Biochemist: The target is a chemosensory protein from Gryllus longicercus: MKTLVFLCLAVATVMAVEKYPDQWDNYPIDDVLKNDRILVVYIKCSLQDTPCSNKEAERLRQYLPEAIRTGCERCTDKQKELARYVIRFLREHKPQEWASIVSKYDPTGELRAKYEHFLKA

The starting minibinder is: SPNEIKIHLIFIIITLKITKERLKAVEERPEPPEEKEEAKKRIRAQARAAILIILIQLYQLIQDQ

Here is the predicted structure of the unmutated complex.
Amino acid sequence: MKTLVFLCLAVATVMAVEKYPDQWDNYPIDDVLKNDRILVVYIKCSLQDTPCSNKEAERLRQYLPEAIRTGCERCTDKQKELARYVIRFLREHKPQEWASIVSKYDPTGELRAKYEHFLKA
Amino acid sequence: SPNEIKIHLIFIIITLKITKERLKAVEERPEPPEEKEEAKKRIRAQARAAILIILIQLYQLIQDQ
């Protein structure tokens, strides 16, 4: 019993999920959300299939497919709260733009239950 | 016992297989190359630590025979 426990613990260390860089944990998101010109840049970047000139918006565009597909599995707790804040803001203040993002990243609707669950946490 | 030694060897193989898949997955991530290399360093370090733990247990098992 003791031997099996140690072997399982050893394997568990190599199964740990590698989180996104923690430099995004304290991103000043209100600087984006409260400036409509900047917010539009981020939204348009998220909706296009080609690289964006704004470096931070481009990083978000690169991460979005995996983050959405996995239900933010690689997100830190702070990043999850930022994501919830942004999604709630977009649904309230930019509902058509939110619908466009959903259509792009979940065109079949298969992920609806997953991201609705994510928002309630 | 021979079965315990075999179990330890199986867990080493499992650790190596998981590590190989994790290293492969890092290459497909959106992060910049320097962040990918740091992630690979962490993954390799975790594998070395896990294998060391298994080998220490195996050595102690052999000494206790």

Structural biologist: Every structure and outcome we discuss is computed, so each is plausible but unconfirmed by measurement.

Biochemist: With the starting design as the template, would H8R be a gain or a loss for binding?

Structural biologist: A predicted loss. The binder's H8, in its first helix, rests against target L7, while the mutant has no reliable bound arrangement. A long, charged arginine probably suits that leucine poorly.

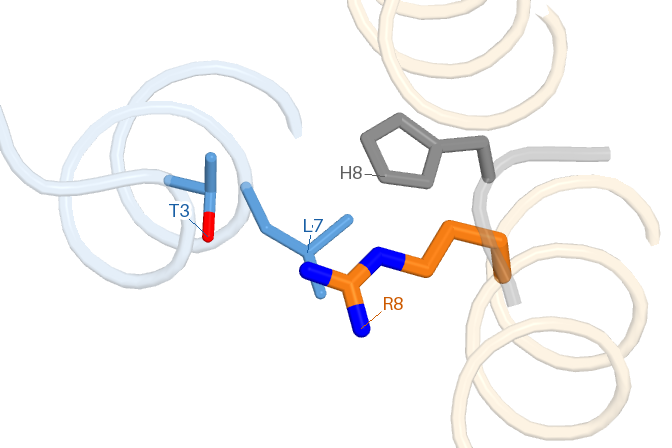
H8R near target T3 and L7, with the old side chain gray, the new one orange and target residues blue. Here and below, any dashes link polar atoms that lie close in one sampled model; the text follows the consensus of the predictions, so the two can differ.

Biochemist: How would binding shift if the binder took on A39D and A47D?

Structural biologist: It would likely weaken greatly. In the second helix, A39 lies against target E18 and A47 grazes target V14. The mutant finds no dependable placement. One aspartate may repel the glutamate and the other may lose its water beside the valine, but their effects can't be separated.

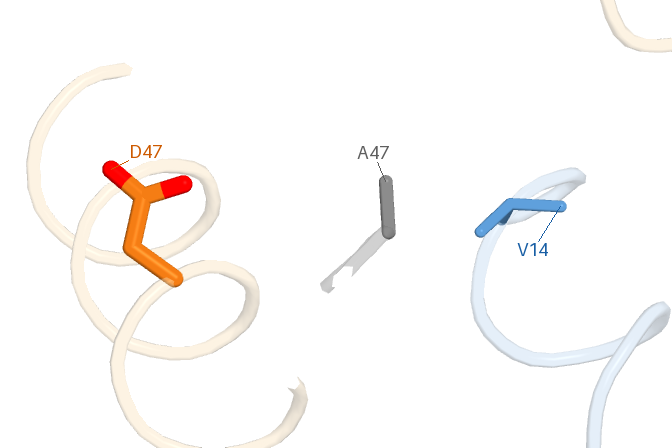
A47D beside target V14, with the mutant laid onto the template's pose.

Biochemist: Is the F11R mutant worth pursuing?

Structural biologist: No, it is predicted to bind far worse. The binder's F11 covers L7, C8 and V11 on a hydrophobic target helix. With arginine the docking becomes uncertain, probably because a charge replaces a ring suited to that greasy surface.

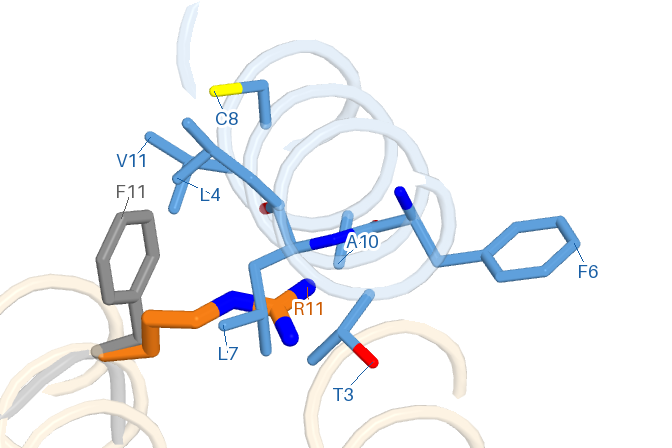
F11R overlaid on the template's pose, near target L7, C8 and V11.

Biochemist: Does binding rise after T15I and L16Y?

Structural biologist: No, it is expected to stay about flat. Binder position 15 touches target V14 with either side chain, and position 16 makes no lasting contact. Elsewhere, binder F11 reaches target L4, but the binder loses its E35 salt bridge to target R59 and its A50 contact with target A10. We keep the template.

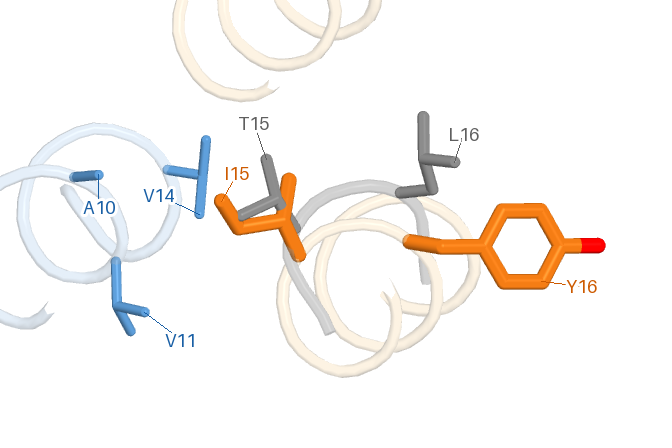
T15I and L16Y, with target A10, V11 and V14.

Biochemist: Would A47I be a gain or a loss?

Structural biologist: A predicted loss. The alanine only brushes target V14, and with isoleucine no convincing complex emerges. Although the chemistry matches, there may be too little room for a branched side chain.

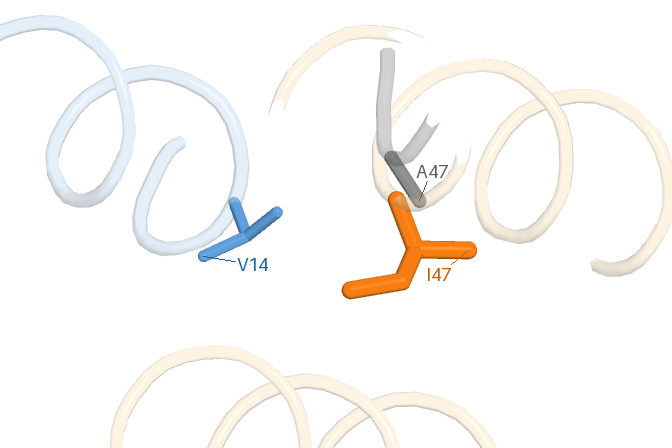
A47I beside target V14.

Biochemist: How would binding shift with A47G?

Structural biologist: It would probably not shift. Glycine skims target V14 much as alanine does, suggesting the methyl group adds little. Alanine stays.

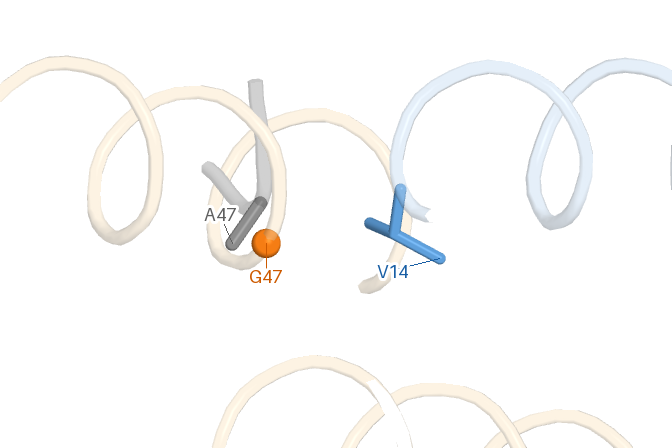
A47G beside target V14.

Biochemist: Is A50D worth pursuing?

Structural biologist: No, its computed binding is far worse. The binder's A50 sits against target A10, and the mutant has no trustworthy docked position. Burying a carboxylate against a methyl group is probably costly.

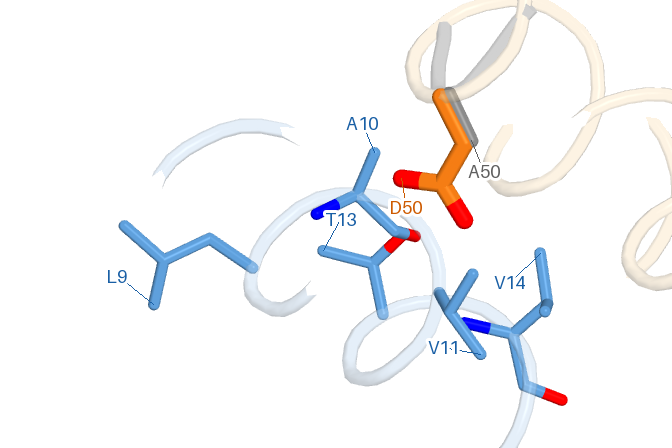
A50D superimposed on the template's pose, near target A10, T13 and V14.

Biochemist: Determine whether binding rises after R29M.

Structural biologist: Yes, it is predicted to rise. R29, in the binder's loop, leans on target E18 and R74, bringing two positive charges together. Methionine keeps both contacts, and relief of that repulsion likely explains the gain. This mutant becomes the template.

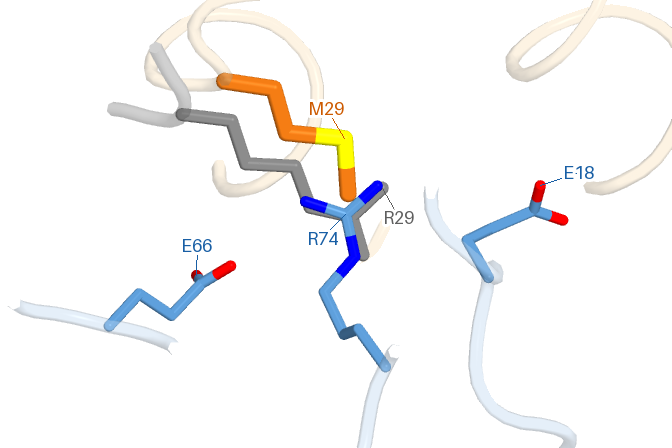
R29M with target E18, E66 and R74.

Biochemist: Would A39I be a gain or a loss?

Structural biologist: A predicted gain. In this template, binder A39 hardly reaches target E18, whereas isoleucine settles against it. Even glutamate has a nonpolar stem, which the larger side chain may cover. A39I joins R29M in the template.

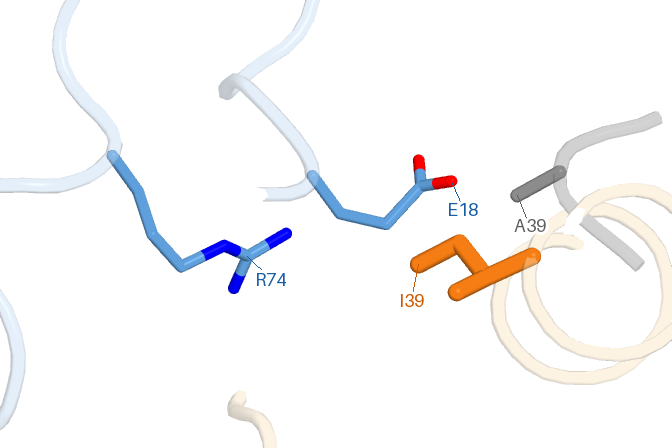
A39I with target E18 and R74.

Biochemist: How would binding shift with E31D?

Structural biologist: Probably very little. E31, in the binder's loop, lies against target Y63 and forms a salt bridge with target R74. Aspartate keeps both and adds a hydrogen bond to that tyrosine, but sits near the target's negative E66. Those effects may cancel, and glutamate stays.

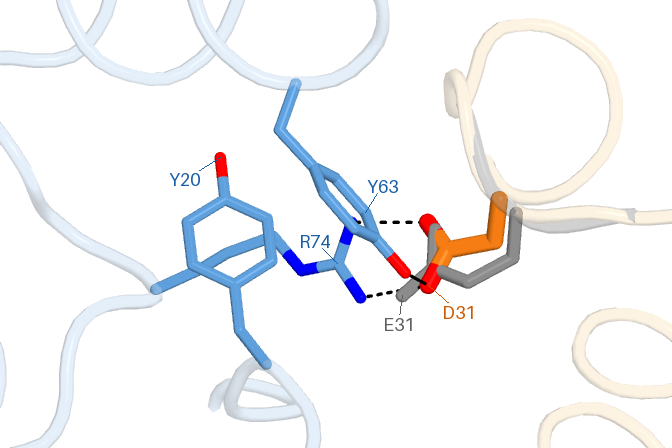
E31D with target Y20, Y63 and R74.

Biochemist: Is the mutant with I39Y and R42Y worth pursuing?

Structural biologist: No, it is expected to bind worse. Binder Y39 still touches target E18 and adds hydrogen bonds to target R74 and the backbone of target K19. However, the salt bridge from binder R42 to that glutamate disappears, and Y42 makes no stable contact. The lost charge pair may outweigh the additions, though neither substitution is isolated.

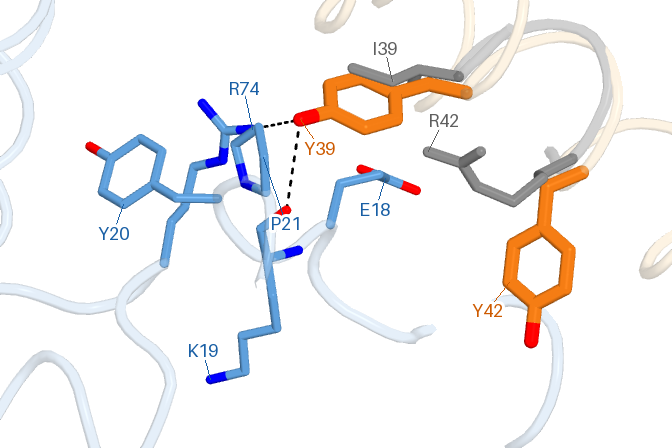
I39Y and R42Y with target E18, K19 and R74.

Biochemist: Does binding rise after R22K?

Structural biologist: No, it stays about level in the prediction. R22, in the binder's first helix, hydrogen-bonds to the backbone of target V14 and A16 and also rests on the valine. Lysine gives up that packing but keeps the bonds, suggesting they matter more. The template keeps arginine.

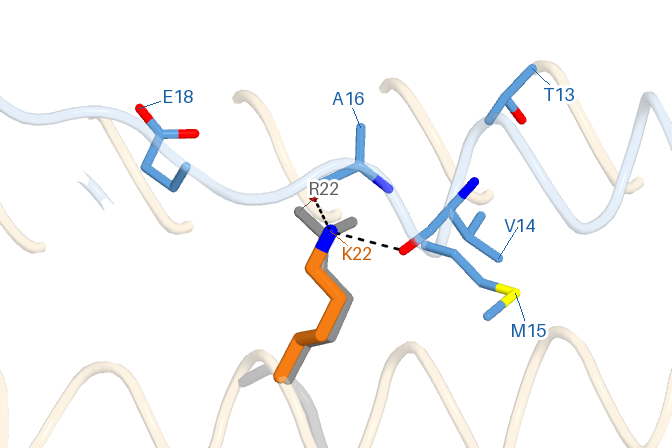
R22K with target V14, M15 and A16.

Biochemist: Would E31L be a gain or a loss?

Structural biologist: A large predicted loss, with no well-defined complex. Leucine could in principle lie against target Y63, but it cannot pair with target R74. Since aspartate is tolerated, the negative charge seems to be what counts.

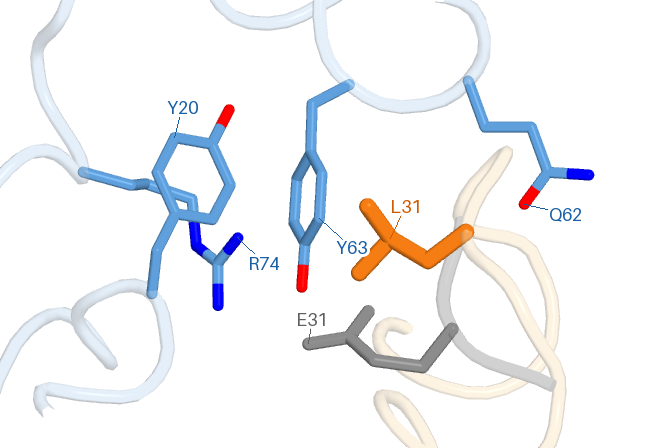
E31L with target Y20, Y63 and R74.

Biochemist: How would binding shift with I54N?

Structural biologist: It would likely weaken sharply. I54, in the binder's second helix, nestles against target L7 and A10, which the smaller, polar asparagine scarcely touches. Some contacts form elsewhere, but binder I18 loses target M15 and binder A50 loses target A10. The isoleucine seems to help seat the hydrophobic face.

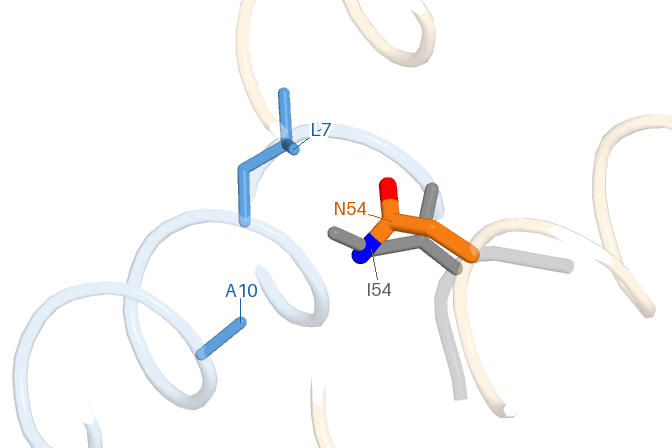
I54N with target L7 and A10.

Biochemist: Is L16Y worth pursuing on its own?

Structural biologist: Not for binding, which is predicted to be about unchanged. Neither side chain at this binder position engages the target consistently, so leucine stays.

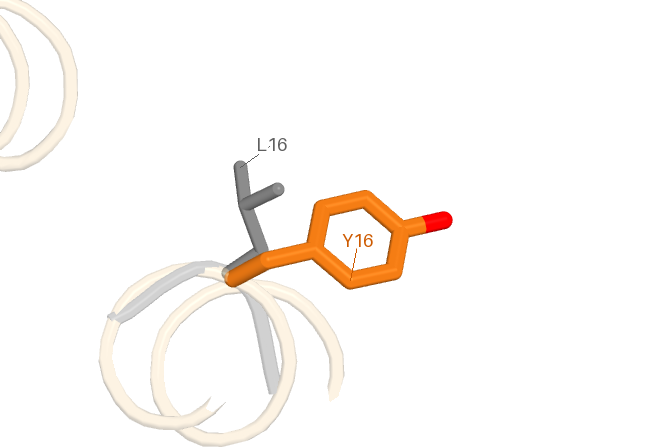
L16Y, with no target residue close enough to draw.

Biochemist: Determine whether binding rises after F11Y and A50V.

Structural biologist: No, it is predicted to fall. Binder Y11 keeps target L7 and V11 but loses C8. Binder V50 extends beyond target A10 to T13 and V14, while binder I54 loses its hold on that alanine. The hydroxyl may suit the greasy patch poorly, or valine may wedge the helices apart; this mutant can't tell us which.

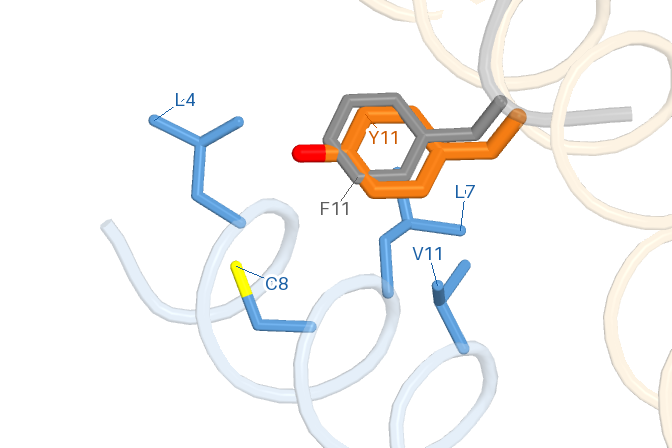
F11Y with target L4, L7, C8 and V11.

Biochemist: Would R22I with Q57W be a gain or a loss?

Structural biologist: A large predicted loss. Binder I22 touches target V14 but cannot make arginine's backbone hydrogen bonds, and binder T15 and I18 lose contact with that valine. Position 57, in the second helix, meets target F6 as either glutamine or tryptophan. The missing bonds are a plausible cause, although tryptophan's bulk could contribute.

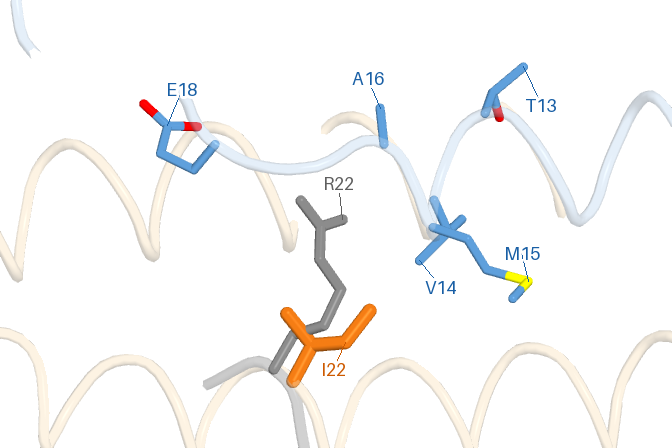
R22I with target V14, M15 and A16.

Biochemist: How would binding shift with T15I and Q57S?

Structural biologist: It would probably strengthen. Binder T15 touches only target V14, whereas isoleucine spans A10, V11 and V14, a good nonpolar match. Serine retains the contact with target F6, and binder A50 and I53 pick up target T13 and L9, respectively. The smaller serine may let the helices settle closer, but T15I brought no gain alongside L16Y, so neither substitution earns sole credit. Both enter the template.

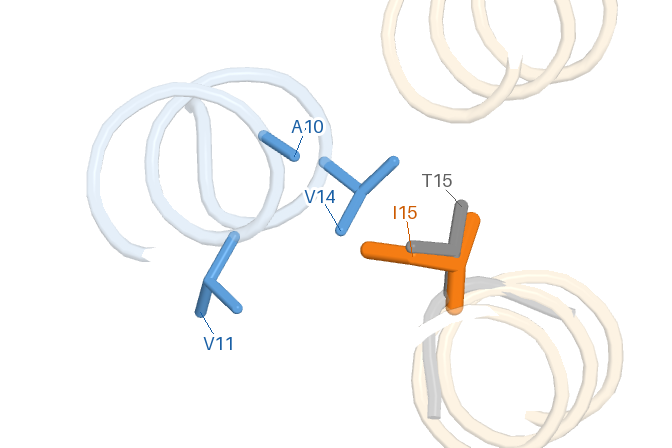
T15I with target A10, V11 and V14.

Biochemist: Is the mutant with I7D and E31I worth pursuing?

Structural biologist: No, it is expected to bind far worse, and its placement is unresolved. Binder I7 only grazes target L7, and aspartate brings a charge to that hydrophobic edge. E31I removes the salt bridge to target R74. As with E31L, that could suffice, though I7D may add to the damage.

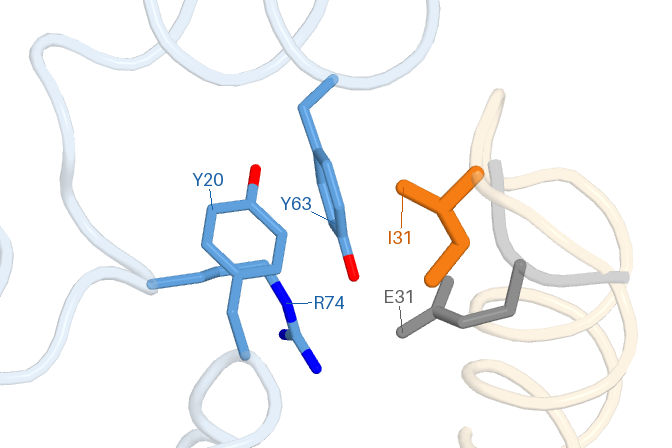
E31I with target Y20, Y63 and R74.

Biochemist: Which design comes out best overall?

Structural biologist: The template carrying T15I, R29M, A39I and Q57S, which is predicted to bind far better than the starting design: SPNEIKIHLIFIIIILKITKERLKAVEEMPEPPEEKEEIKKRIRAQARAAILIILISLYQLIQDQ

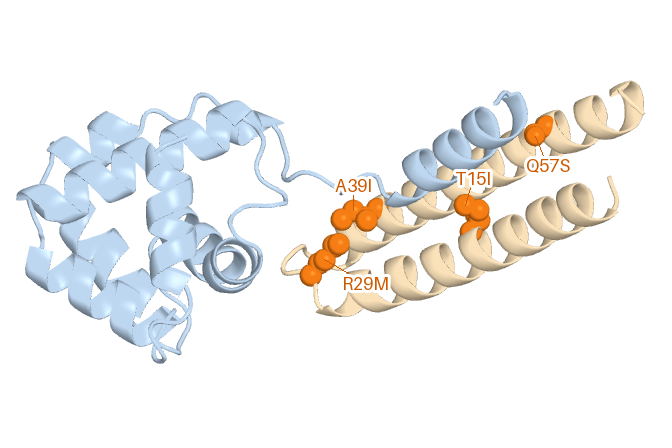
The whole final complex, with the target pale blue, the binder pale orange and side chains that differ from the start as orange spheres.

Biochemist: What does this target want from a binder?

Structural biologist: The predictions favor a close-fitting nonpolar face along the target helix from F6 to M15, supplied by binder F11, I15, I18, A50, I53 and I54. They favor keeping histidine at binder position 8 and small side chains at 47 and 50, with serine at 57 in combination with I15.

Around that face, they favor arginine or lysine at binder position 22 to bond with the target backbone, and an acid at 31 to pair with target R74. Uncharged methionine at 29 suits that same arginine, while binder I39 and R42 meet target E18 with packing and a salt bridge. Binder E35 also pairs with target R59, though its importance is untested.

The things to avoid, by these predictions, are charged or polar replacements at binder positions 11, 50 and 54, bulk at 47, a positive charge beside target R74, and nonpolar replacements for the acid at 31.